Client: My target is a DUF7053 domain-containing protein from Dothideales. Its site mixes oily, largely aromatic side chains with polar groups. How does a binder cover the oily surface without depriving those groups of hydrogen bonds?

The target sequence: MFDSSFSYSSEQPLSRGASDAIALRLMHDMDVIMHLNPDCKGIKLVSDPSAIPQEYKVEDSLAFVPKKLWSGGVWYTAFFKPVEDGCDITIQAPGGFTSTNKWRLVRKPDGTRVISITSDAKCSKTFAYFVKKFLETQHGQLQRTFNERVEAVARPGIPRRRSSMPRSFRTMGSARDMVAA

The starting minibinder: MKLKDLTPEAKWLYEEAKIVVKRKGEKSNAHFFAMSIIFSNFSEEEKKKFSKVMKEFEKEYEKELKKEQ

Co-folded model of the target and the binder:
């Protein structure tokens, strides 16, 4: 079975209420980016913290899979490279899947700011069509969830019950129930 | 015919792949990772059968999309 490769790029407007500084701070936070995926259980830095890129092990839940097919979750490798206007995330997952995902905060000529994601992926030819369809909709979900995180940090107010971070830090929704993530 | 020739495990994988393609509800990378892992453990014979069934689904789904234009 031969591998297939493809690219997909998308944009979504950044929340009007967010500063560039807040958006970039969140794009430079690997814990935020990986937890935009709701199945992410956690990340663990395994390289030197000063490495570029940093290397992480990431655990996703696979609870939806019948145990007779696969029990437990999956661990995969992610490489994180922050850049001035975003980040690059390279995924190496079991089964031969790899991708590079470039997040960028882009200012359009009319002053509109957008969250841009460009993904370059390789996978089994058997799944290439499905991965392409998945990426075409997954970008939008990630961008919407990112905007929700940015809005949560940008909103001044009384600290939420689940948040212990002072509002002046403008943290994402990884609040006071911040377990080790 | 061809779908009925799959093992129960391959039939489950086929149904999950259809869900991902049709985007019935939000899905995550975990669904794709699980599908890739499970597929990688199939015998070479089952991989070929499954890939053929998947290709037929792709053709049929593309026809459905074009009719909705």
């Amino acid at each position: 079975m031969f591998d297939s490769s493809f690219s997909y790029s998308s944009e979504q407007p950044l929340s009007r209420g967010a500063s560039d500084a807040i958006a970039l701070r969140l794009m430079h936070d690997m814990d935020v980016i990986m937890h935009l995926n709701p199945d992410c259980k956690g990340i663990k830095l395994v390289s030197d913290p000063s490495a570029i890129p940093q290397e992480y092990k990431v655990e996703d839940s696979l609870a939806f899979v019948p145990k007779k097919l696969w029990s437990g979750g999956v661990w995969y490798t992610a490489f994180f490279k922050p850049v001035e206007d975003g980040c690059d995330i390279t995924i190496q997952a079991p089964g031969g899947f790899t991708s590079t995902n470039k997040w960028r905060l882009v200012r359009k000529p009319d002053g509109t700011r957008v969250i841009s994601i460009t993904s370059d992926a390789k996978c089994s030819k058997t799944f290439a069509y499905f991965v392409k369809k998945f990426l075409e909709t997954q970008h939008g979900q990630l961008q919407r969830t990112f905007n929700e995180r940015v809005e949560a940090v940008a909103r001044p107010g009384i600290p939420r019950r689940r948040s212990s971070m002072p509002r002046s830090f403008r943290t994402m929704g990884s609040a006071r129930d911040m377990v080790a993530a | 015919m061809k779908l009925k020739d799959l093992t129960p495990e391959a039939k489950w994988l086929y149904e999950e792949a259809k869900i991902v393609v049709k985007r019935k509800g939000e899905k995550s990378n975990a669904h794709f990772f699980a599908m890739s892992i499970i597929f990688s453990n199939f015998s070479e014979e089952e991989k070929k059968k499954f890939s053929k069934v998947m290709k037929e689904f792709e053709k049929e789904y593309e026809k459905e999309l074009k009719k909705e234009q």

Consultant: We can compare substitutions in its three helices and their loops, each against the running best. All structures and outcomes here come from computation rather than experiment.

Client: Binder Ser36, in helix 2, grazes target Pro94, Gly95 and Phe127, while Phe57, in helix 3, meets target Phe130. Does Ser36→His with Phe57→Leu retain, exceed or fall short of the starting binding?

Consultant: It is predicted to exceed it, becoming the running best. His36 contacts target Gly95, Phe97, Ser124 and Phe127 and hydrogen-bonds to the Ser124 backbone, while Leu57 keeps Phe130. Histidine plausibly fills space that serine leaves empty, though either substitution could contribute.

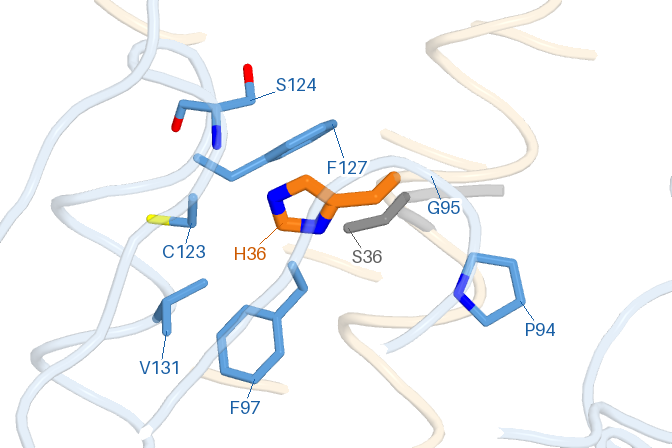
Ser36→His is shown with the old side chain gray, the new one orange, and target residues including Phe97, Ser124 and Phe127 blue. In every panel, a dashed line is a polar contact in that particular model; the text goes by what most predictions agree on, which may be fewer bonds.

Client: Would Val20→Phe with His36→Ser mature affinity? Val20, in helix 1, touches target Phe134, and His36 holds that backbone bond.

Consultant: No, predicted affinity erodes. Phe20 reaches target Phe130, Lys133 and Phe134, but Ser36 loses the bond and makes only glancing contact. The added ring may not make up for the vacated space.

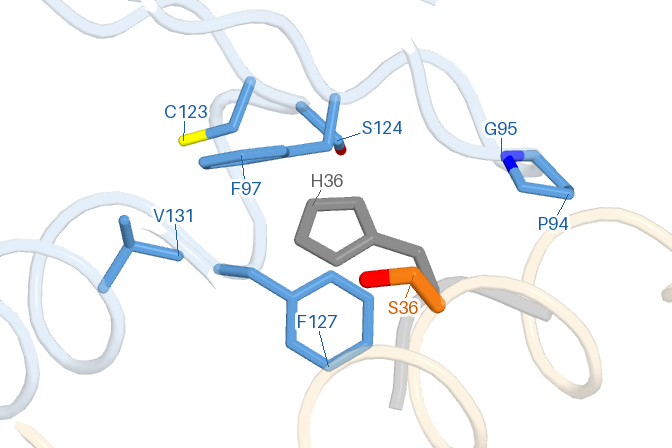
His36→Ser is shown near target Gly95, Ser124 and Phe127.

Client: Binder loop residue Arg23 hydrogen-bonds to target Thr137, and Glu58, in helix 3, lies against target Tyr129. If built, would Arg23→Asn with Glu58→Lys beat the running best?

Consultant: Probably not; it is expected to fall short. Asn23 has no lasting target contact, Lys58 stays on Tyr129, and binder His36 loses its backbone bond. Either the shorter loop side chain or the charge reversal could be responsible.

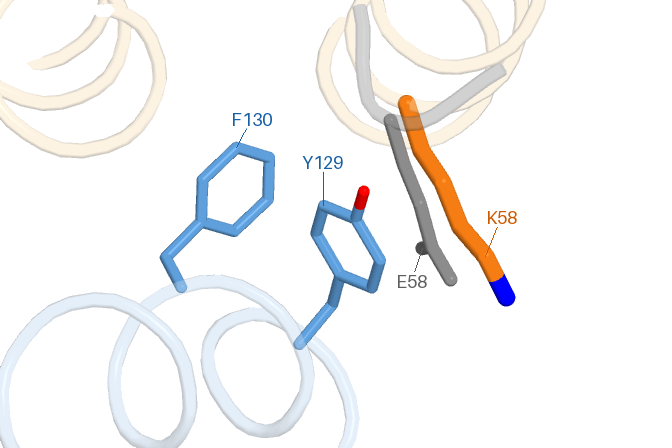
Glu58→Lys is shown beside target Tyr129 and Phe130.

Client: Met35, in helix 2, rests on target Phe127. How does Met35→Val compare with the running best?

Consultant: Its predicted binding falls far short. Val35 touches target Phe127 and Phe130, so its contacts alone don't explain this. Valine's branching near the backbone may suit this helical position less than flexible methionine.

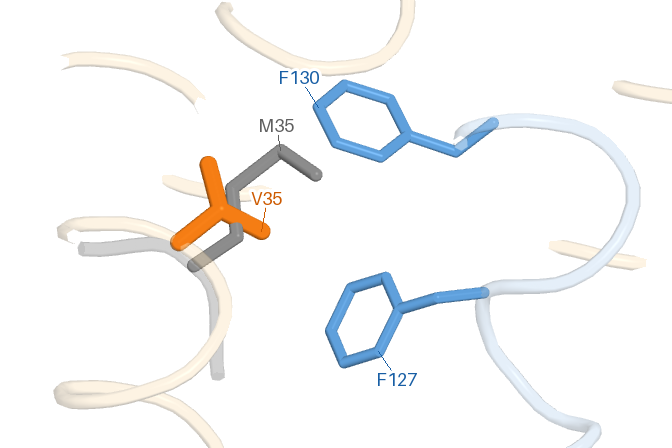
Met35→Val is shown with target Phe127 and Phe130.

Client: Binder Glu58 and Glu62 both touch target Tyr129, and Glu62 hydrogen-bonds to it. Would Glu58→Ile with Glu62→Leu count as affinity-maturing?

Consultant: No, predicted affinity drops sharply. The binder cannot be placed reliably, so its new contacts are unknown. These oily side chains cannot hydrogen-bond to tyrosine, and this end of helix 3 may need its polarity.

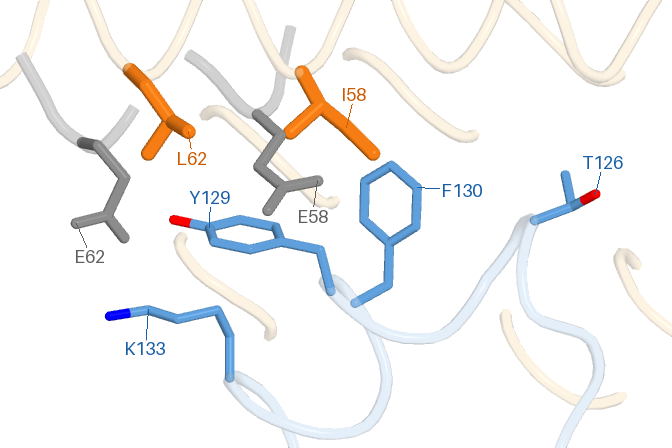
Glu58→Ile and Glu62→Leu are shown with target Tyr129, Phe130 and Lys133.

Client: Binder loop residue Ser28 touches target Pro38 and hydrogen-bonds to Asp39. Phe32, in helix 2, meets target Phe97, Val131 and Phe134. Would a design with Ser28→Ala and Phe32→Leu beat the running best?

Consultant: Probably not; it is modelled as far weaker. The binder sits differently, with Ala28 on target Trp70 and Leu32 on target Leu62 and Trp70. Losing the serine hydroxyl may release the loop, but this design doesn't separate the two effects.

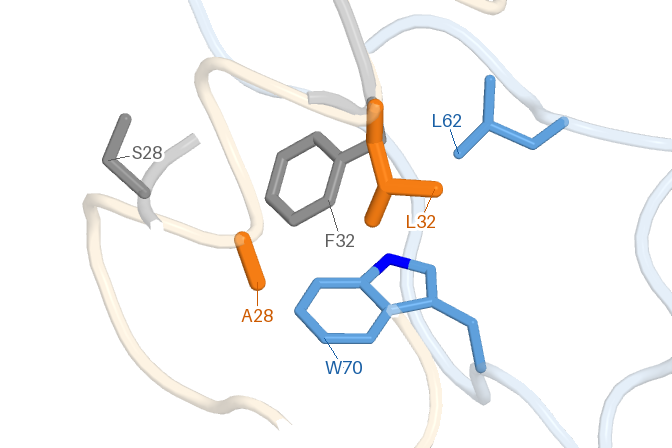
Phe32→Leu and Ser28→Ala are shown near target Leu62 and Trp70, with the old binder laid onto the new pose.

Client: Asn29, starting helix 2, hydrogen-bonds to target Gln138. Does Asn29→Gln retain, exceed or fall short of the running best's binding?

Consultant: It falls far short in the prediction. Gln29 bonds to target Tyr76 instead, and binder Ser28 loses its close fit against target Pro38 and Asp39. In this sequence, the longer amide may disturb the neighbouring loop.

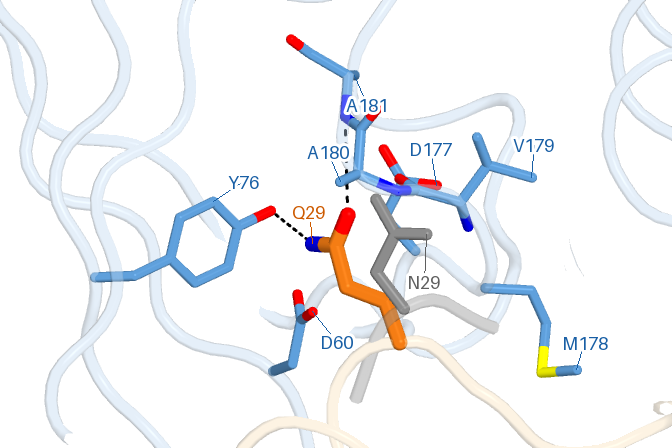
Asn29→Gln is shown with target residues including Asp60 and Tyr76.

Client: Ile19, in helix 1, has no consistent target contact, while Tyr61, in helix 3, touches target Tyr129 and Phe130. Would Ile19→Ala with Tyr61→Trp mature affinity?

Consultant: No, computed affinity declines. Ala19 remains uninvolved, Trp61 keeps only Tyr129, and binder His36 loses target Ser124. The larger ring may fit poorly, or isoleucine may support the binder's own fold.

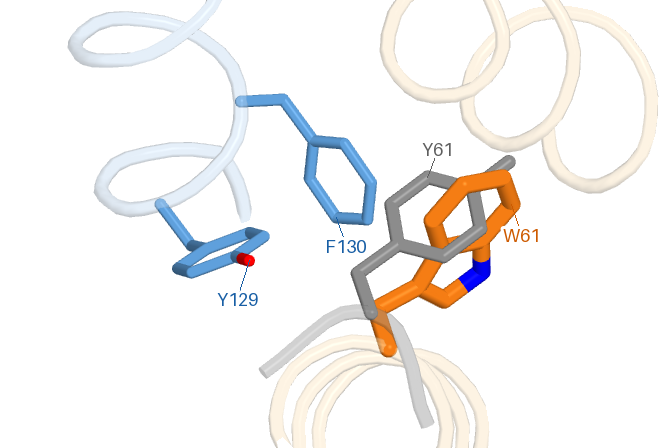
Tyr61→Trp is shown beside target Tyr129 and Phe130.

Client: Ala17, in helix 1, touches target Phe130. Assuming Ala17→Val were built, would it beat the running best?

Consultant: Most likely, yes; predicted binding improves, and it carries forward. Val17 reaches target Phe127 as well as Phe130. Its extra carbons probably fill a small oily gap by those rings.

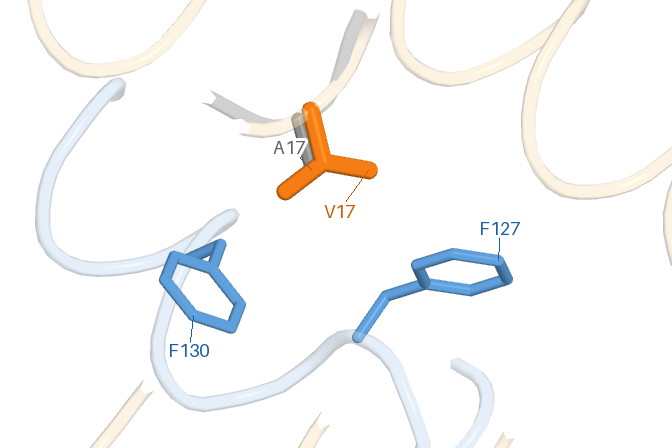
Ala17→Val is shown with target Phe127 and Phe130.

Client: Phe39, in helix 2, contacts target Met1, Thr126 and Phe127. Where does Phe39→Tyr leave binding?

Consultant: About level in the prediction, so the running best stays. Tyr39 keeps those contacts and adds a hydrogen bond to Thr126, which may only repay the cost of taking its hydroxyl out of water.

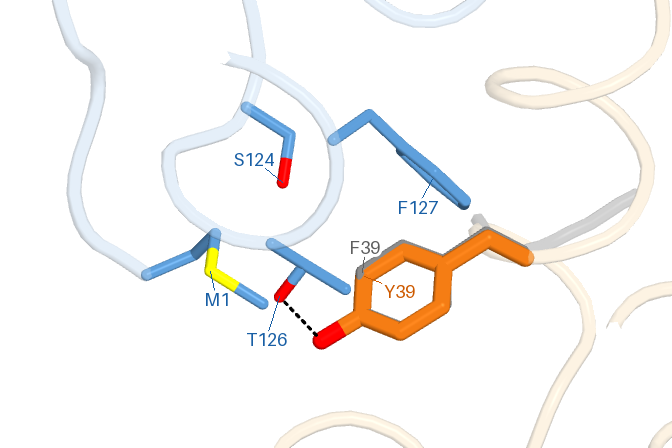
Phe39→Tyr is shown near target Met1, Thr126 and Phe127.

Client: Ala30, in helix 2, sits against target Asp39, Asp60 and Phe64. Met54, in helix 3, meets target Thr126 and Phe130. Is Ala30→Tyr with Met54→Leu affinity-maturing?

Consultant: No, modelled affinity erodes severely. The pose changes, putting Tyr30 on target Pro94, Gly95 and Phe127, and Leu54 on target Phe64 and Pro66. Tyrosine may be too large for alanine's niche, although Leu54 could also matter.

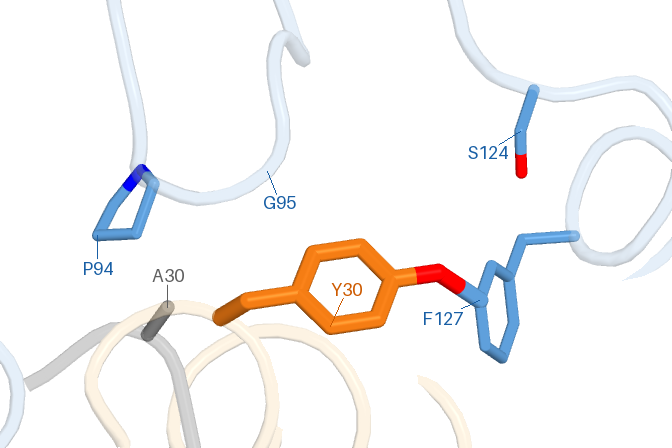
Ala30→Tyr is shown near target Pro94, Gly95 and Phe127, with the old binder overlaid on the new pose.

Client: Binder loop residue Gly25 brushes target Gln141, and binder Phe39 still meets target Met1, Thr126 and Phe127. Would Gly25→Asp with Phe39→Ser outperform the running best?

Consultant: Probably not; expect much weaker binding. In an altered pose, Asp25 finds no stable partner and Ser39 touches target Phe64. Losing either the aromatic cover or glycine's backbone freedom could explain it.

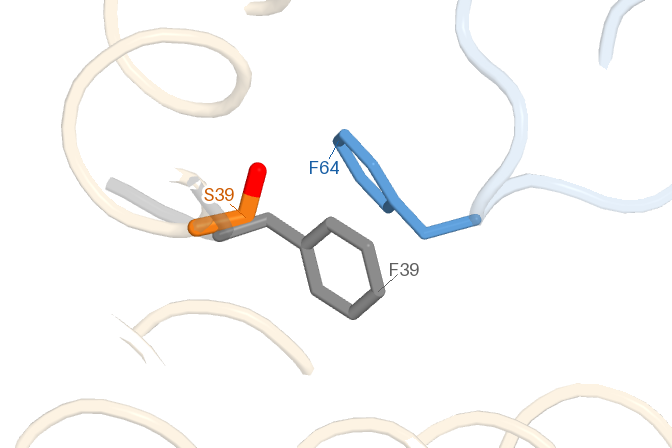
Phe39→Ser is shown by target Phe64, with the old binder overlaid on the new pose.

Client: Binder Glu58 now touches target Tyr129 and Phe130. Does Glu58→Met match, exceed or trail the running best?

Consultant: It trails by a wide predicted margin. Met58 keeps only Tyr129, and binder Val20 and Lys27 lose target Phe134. Together with the lysine and isoleucine designs, this suggests a preference for negative charge here, though no salt bridge appears to account for it.

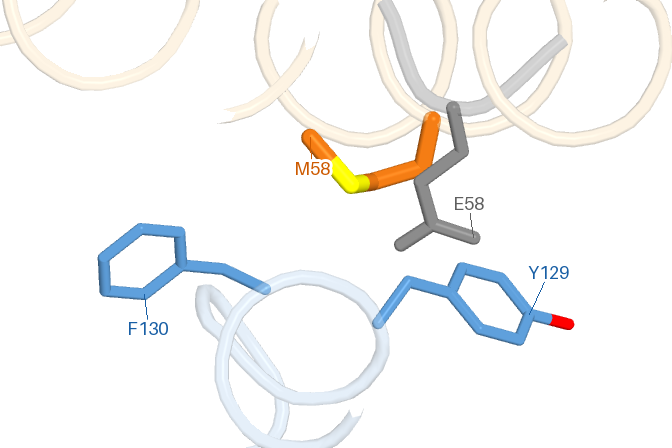
Glu58→Met is shown with target Tyr129 and Phe130.

Client: His31, in helix 2, leans on target Phe64. Would His31→Arg mature affinity?

Consultant: No, predicted affinity stays flat, and histidine remains. Arg31 spans target Phe64 and Phe134, but restraining a long, flexible side chain may cancel the gain in contact.

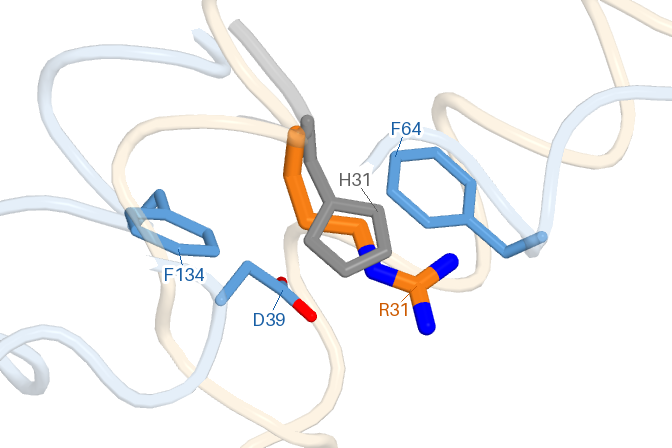
His31→Arg is shown with target Asp39, Phe64 and Phe134.

Client: Binder Phe32 contacts target Phe97, Val131, Phe134 and Leu135, and binder Phe39 contacts target Met1, Thr126 and Phe127. If built, would Phe32→Leu with Phe39→Tyr beat the running best?

Consultant: Most likely, yes; it is predicted to bind better, and both carry forward. Leu32 keeps Phe97, Val131 and Phe134, while Tyr39 touches Phe127 and hydrogen-bonds to Thr126. Tyr39 alone is neutral, which points to leucine, alone or in partnership, perhaps fitting more easily among the rings. It also casts suspicion on Ser28→Ala in the earlier pairing.

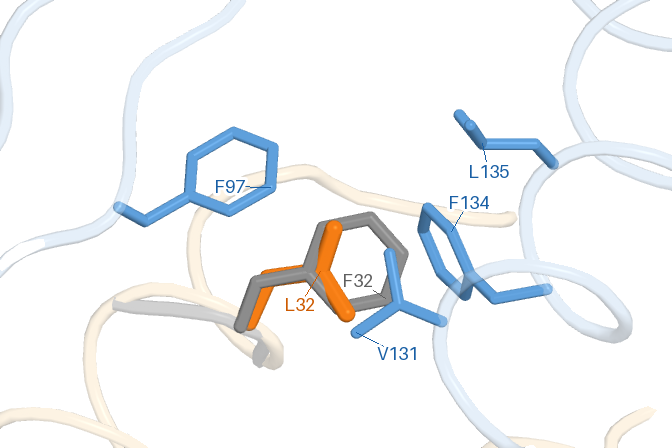
Phe32→Leu is shown among target Phe97, Val131, Phe134 and Leu135.

Client: Binder Asn29 still bonds to target Gln138. On this running best, does Asn29→Gln retain, raise or lower binding?

Consultant: It is predicted to retain it, so asparagine stays. Gln29 touches target Asn37 and again bonds to Tyr76, while binder Ser28 loses its close fit with target Asp39 but keeps Pro38. The intervening substitutions apparently make glutamine tolerable, so an outcome need not transfer between sequences.

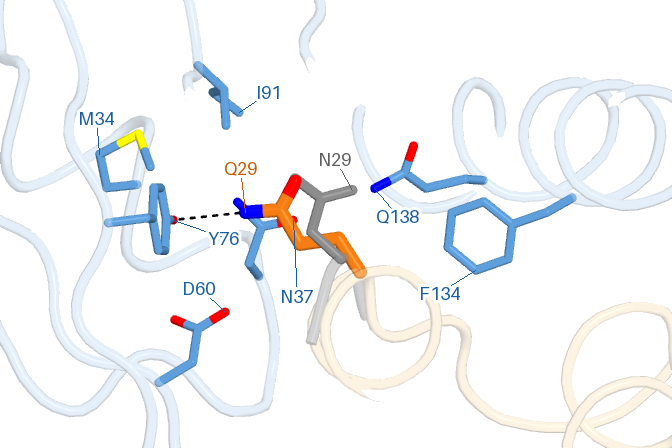
Asn29→Gln is shown near target Asn37, Tyr76 and Gln138.

Client: Trp12, in helix 1, covers target Val65, Pro66 and Leu69. Binder Tyr39 engages target Thr126 and Phe127. Would Trp12→Asp with Tyr39→Leu be affinity-maturing?

Consultant: No, computed affinity falls steeply. The binder shifts, leaving Asp12 without a regular contact and Leu39 skimming target Ala63, Phe64 and Val65. Aspartate is probably a poor match for that oily loop, and leucine gives up a ring and a hydrogen bond; their shares are unclear.

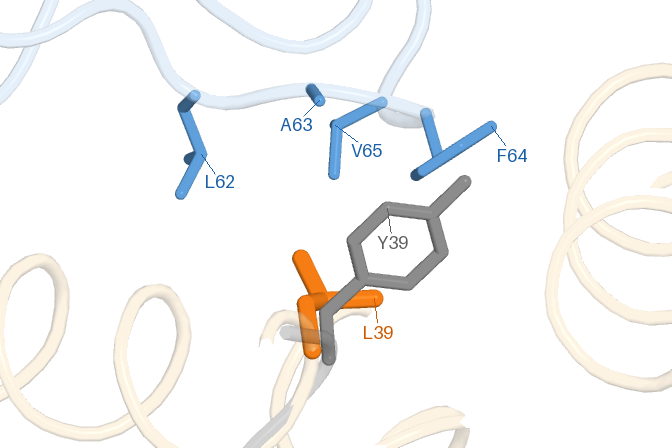
Tyr39→Leu is shown near target Ala63, Phe64 and Val65, with the old binder overlaid on the new pose.

Client: In helix 2, Phe33 nestles among target Tyr76, Ile91, Ala93 and Phe97, and binder Ile38 touches target Leu69. Would Phe33→Tyr with Ile38→Val beat the running best?

Consultant: Probably not; it is expected to fall far short. In a changed pose, Tyr33 meets target Val74, Tyr76, Ala93, Pro94 and Phe97, while Val38 moves to target Phe130. Burying a hydroxyl may be costly, as may shortening the side chain that meets Leu69.

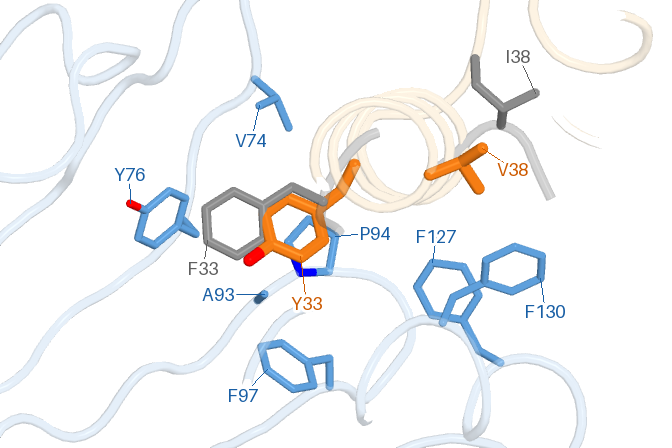
Phe33→Tyr and Ile38→Val are shown with target residues including Tyr76, Phe97 and Phe130.

Client: Which design is best overall?

Consultant: The one carrying Ala17→Val, Phe32→Leu, Ser36→His, Phe39→Tyr and Phe57→Leu. It is predicted to bind far better than the start, with a confidently modelled interface.

Its sequence: MKLKDLTPEAKWLYEEVKIVVKRKGEKSNAHLFAMHIIYSNFSEEEKKKFSKVMKELEKEYEKELKKEQ

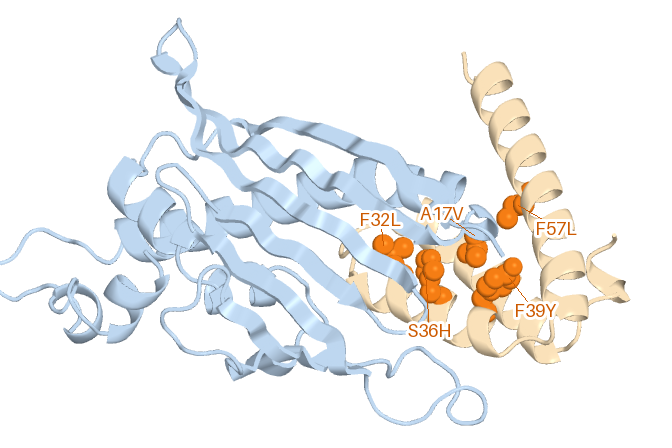
The whole complex is shown with the target pale blue, the binder pale orange, and side chains differing from the start as orange spheres.

Client: What does this target want from a binder?

Consultant: The predictions favor closely fitted hydrophobic side chains on helix 2: Leu32 and Phe33 around target Phe97, Met35 on target Phe127, and a small Ala30. They also favor binder His36 reaching the target's Ser124 backbone and an aromatic ring at binder position 39. On the flanking helices, Trp12 covers the target's oily loop, while Val17, Met54 and Leu57 surround target Phe130.

At the edges, they favor polar binder residues: Ser28 for target Asp39, Asn29 for target Gln138, and Glu58 and Glu62 for target Tyr129. They argue against valine at binder position 35 and against replacing Glu58. Less certainly, because those substitutions come paired, they discourage bulk at 30, a hydroxyl at 33, charge at 12 and removing the hydroxyl at 28.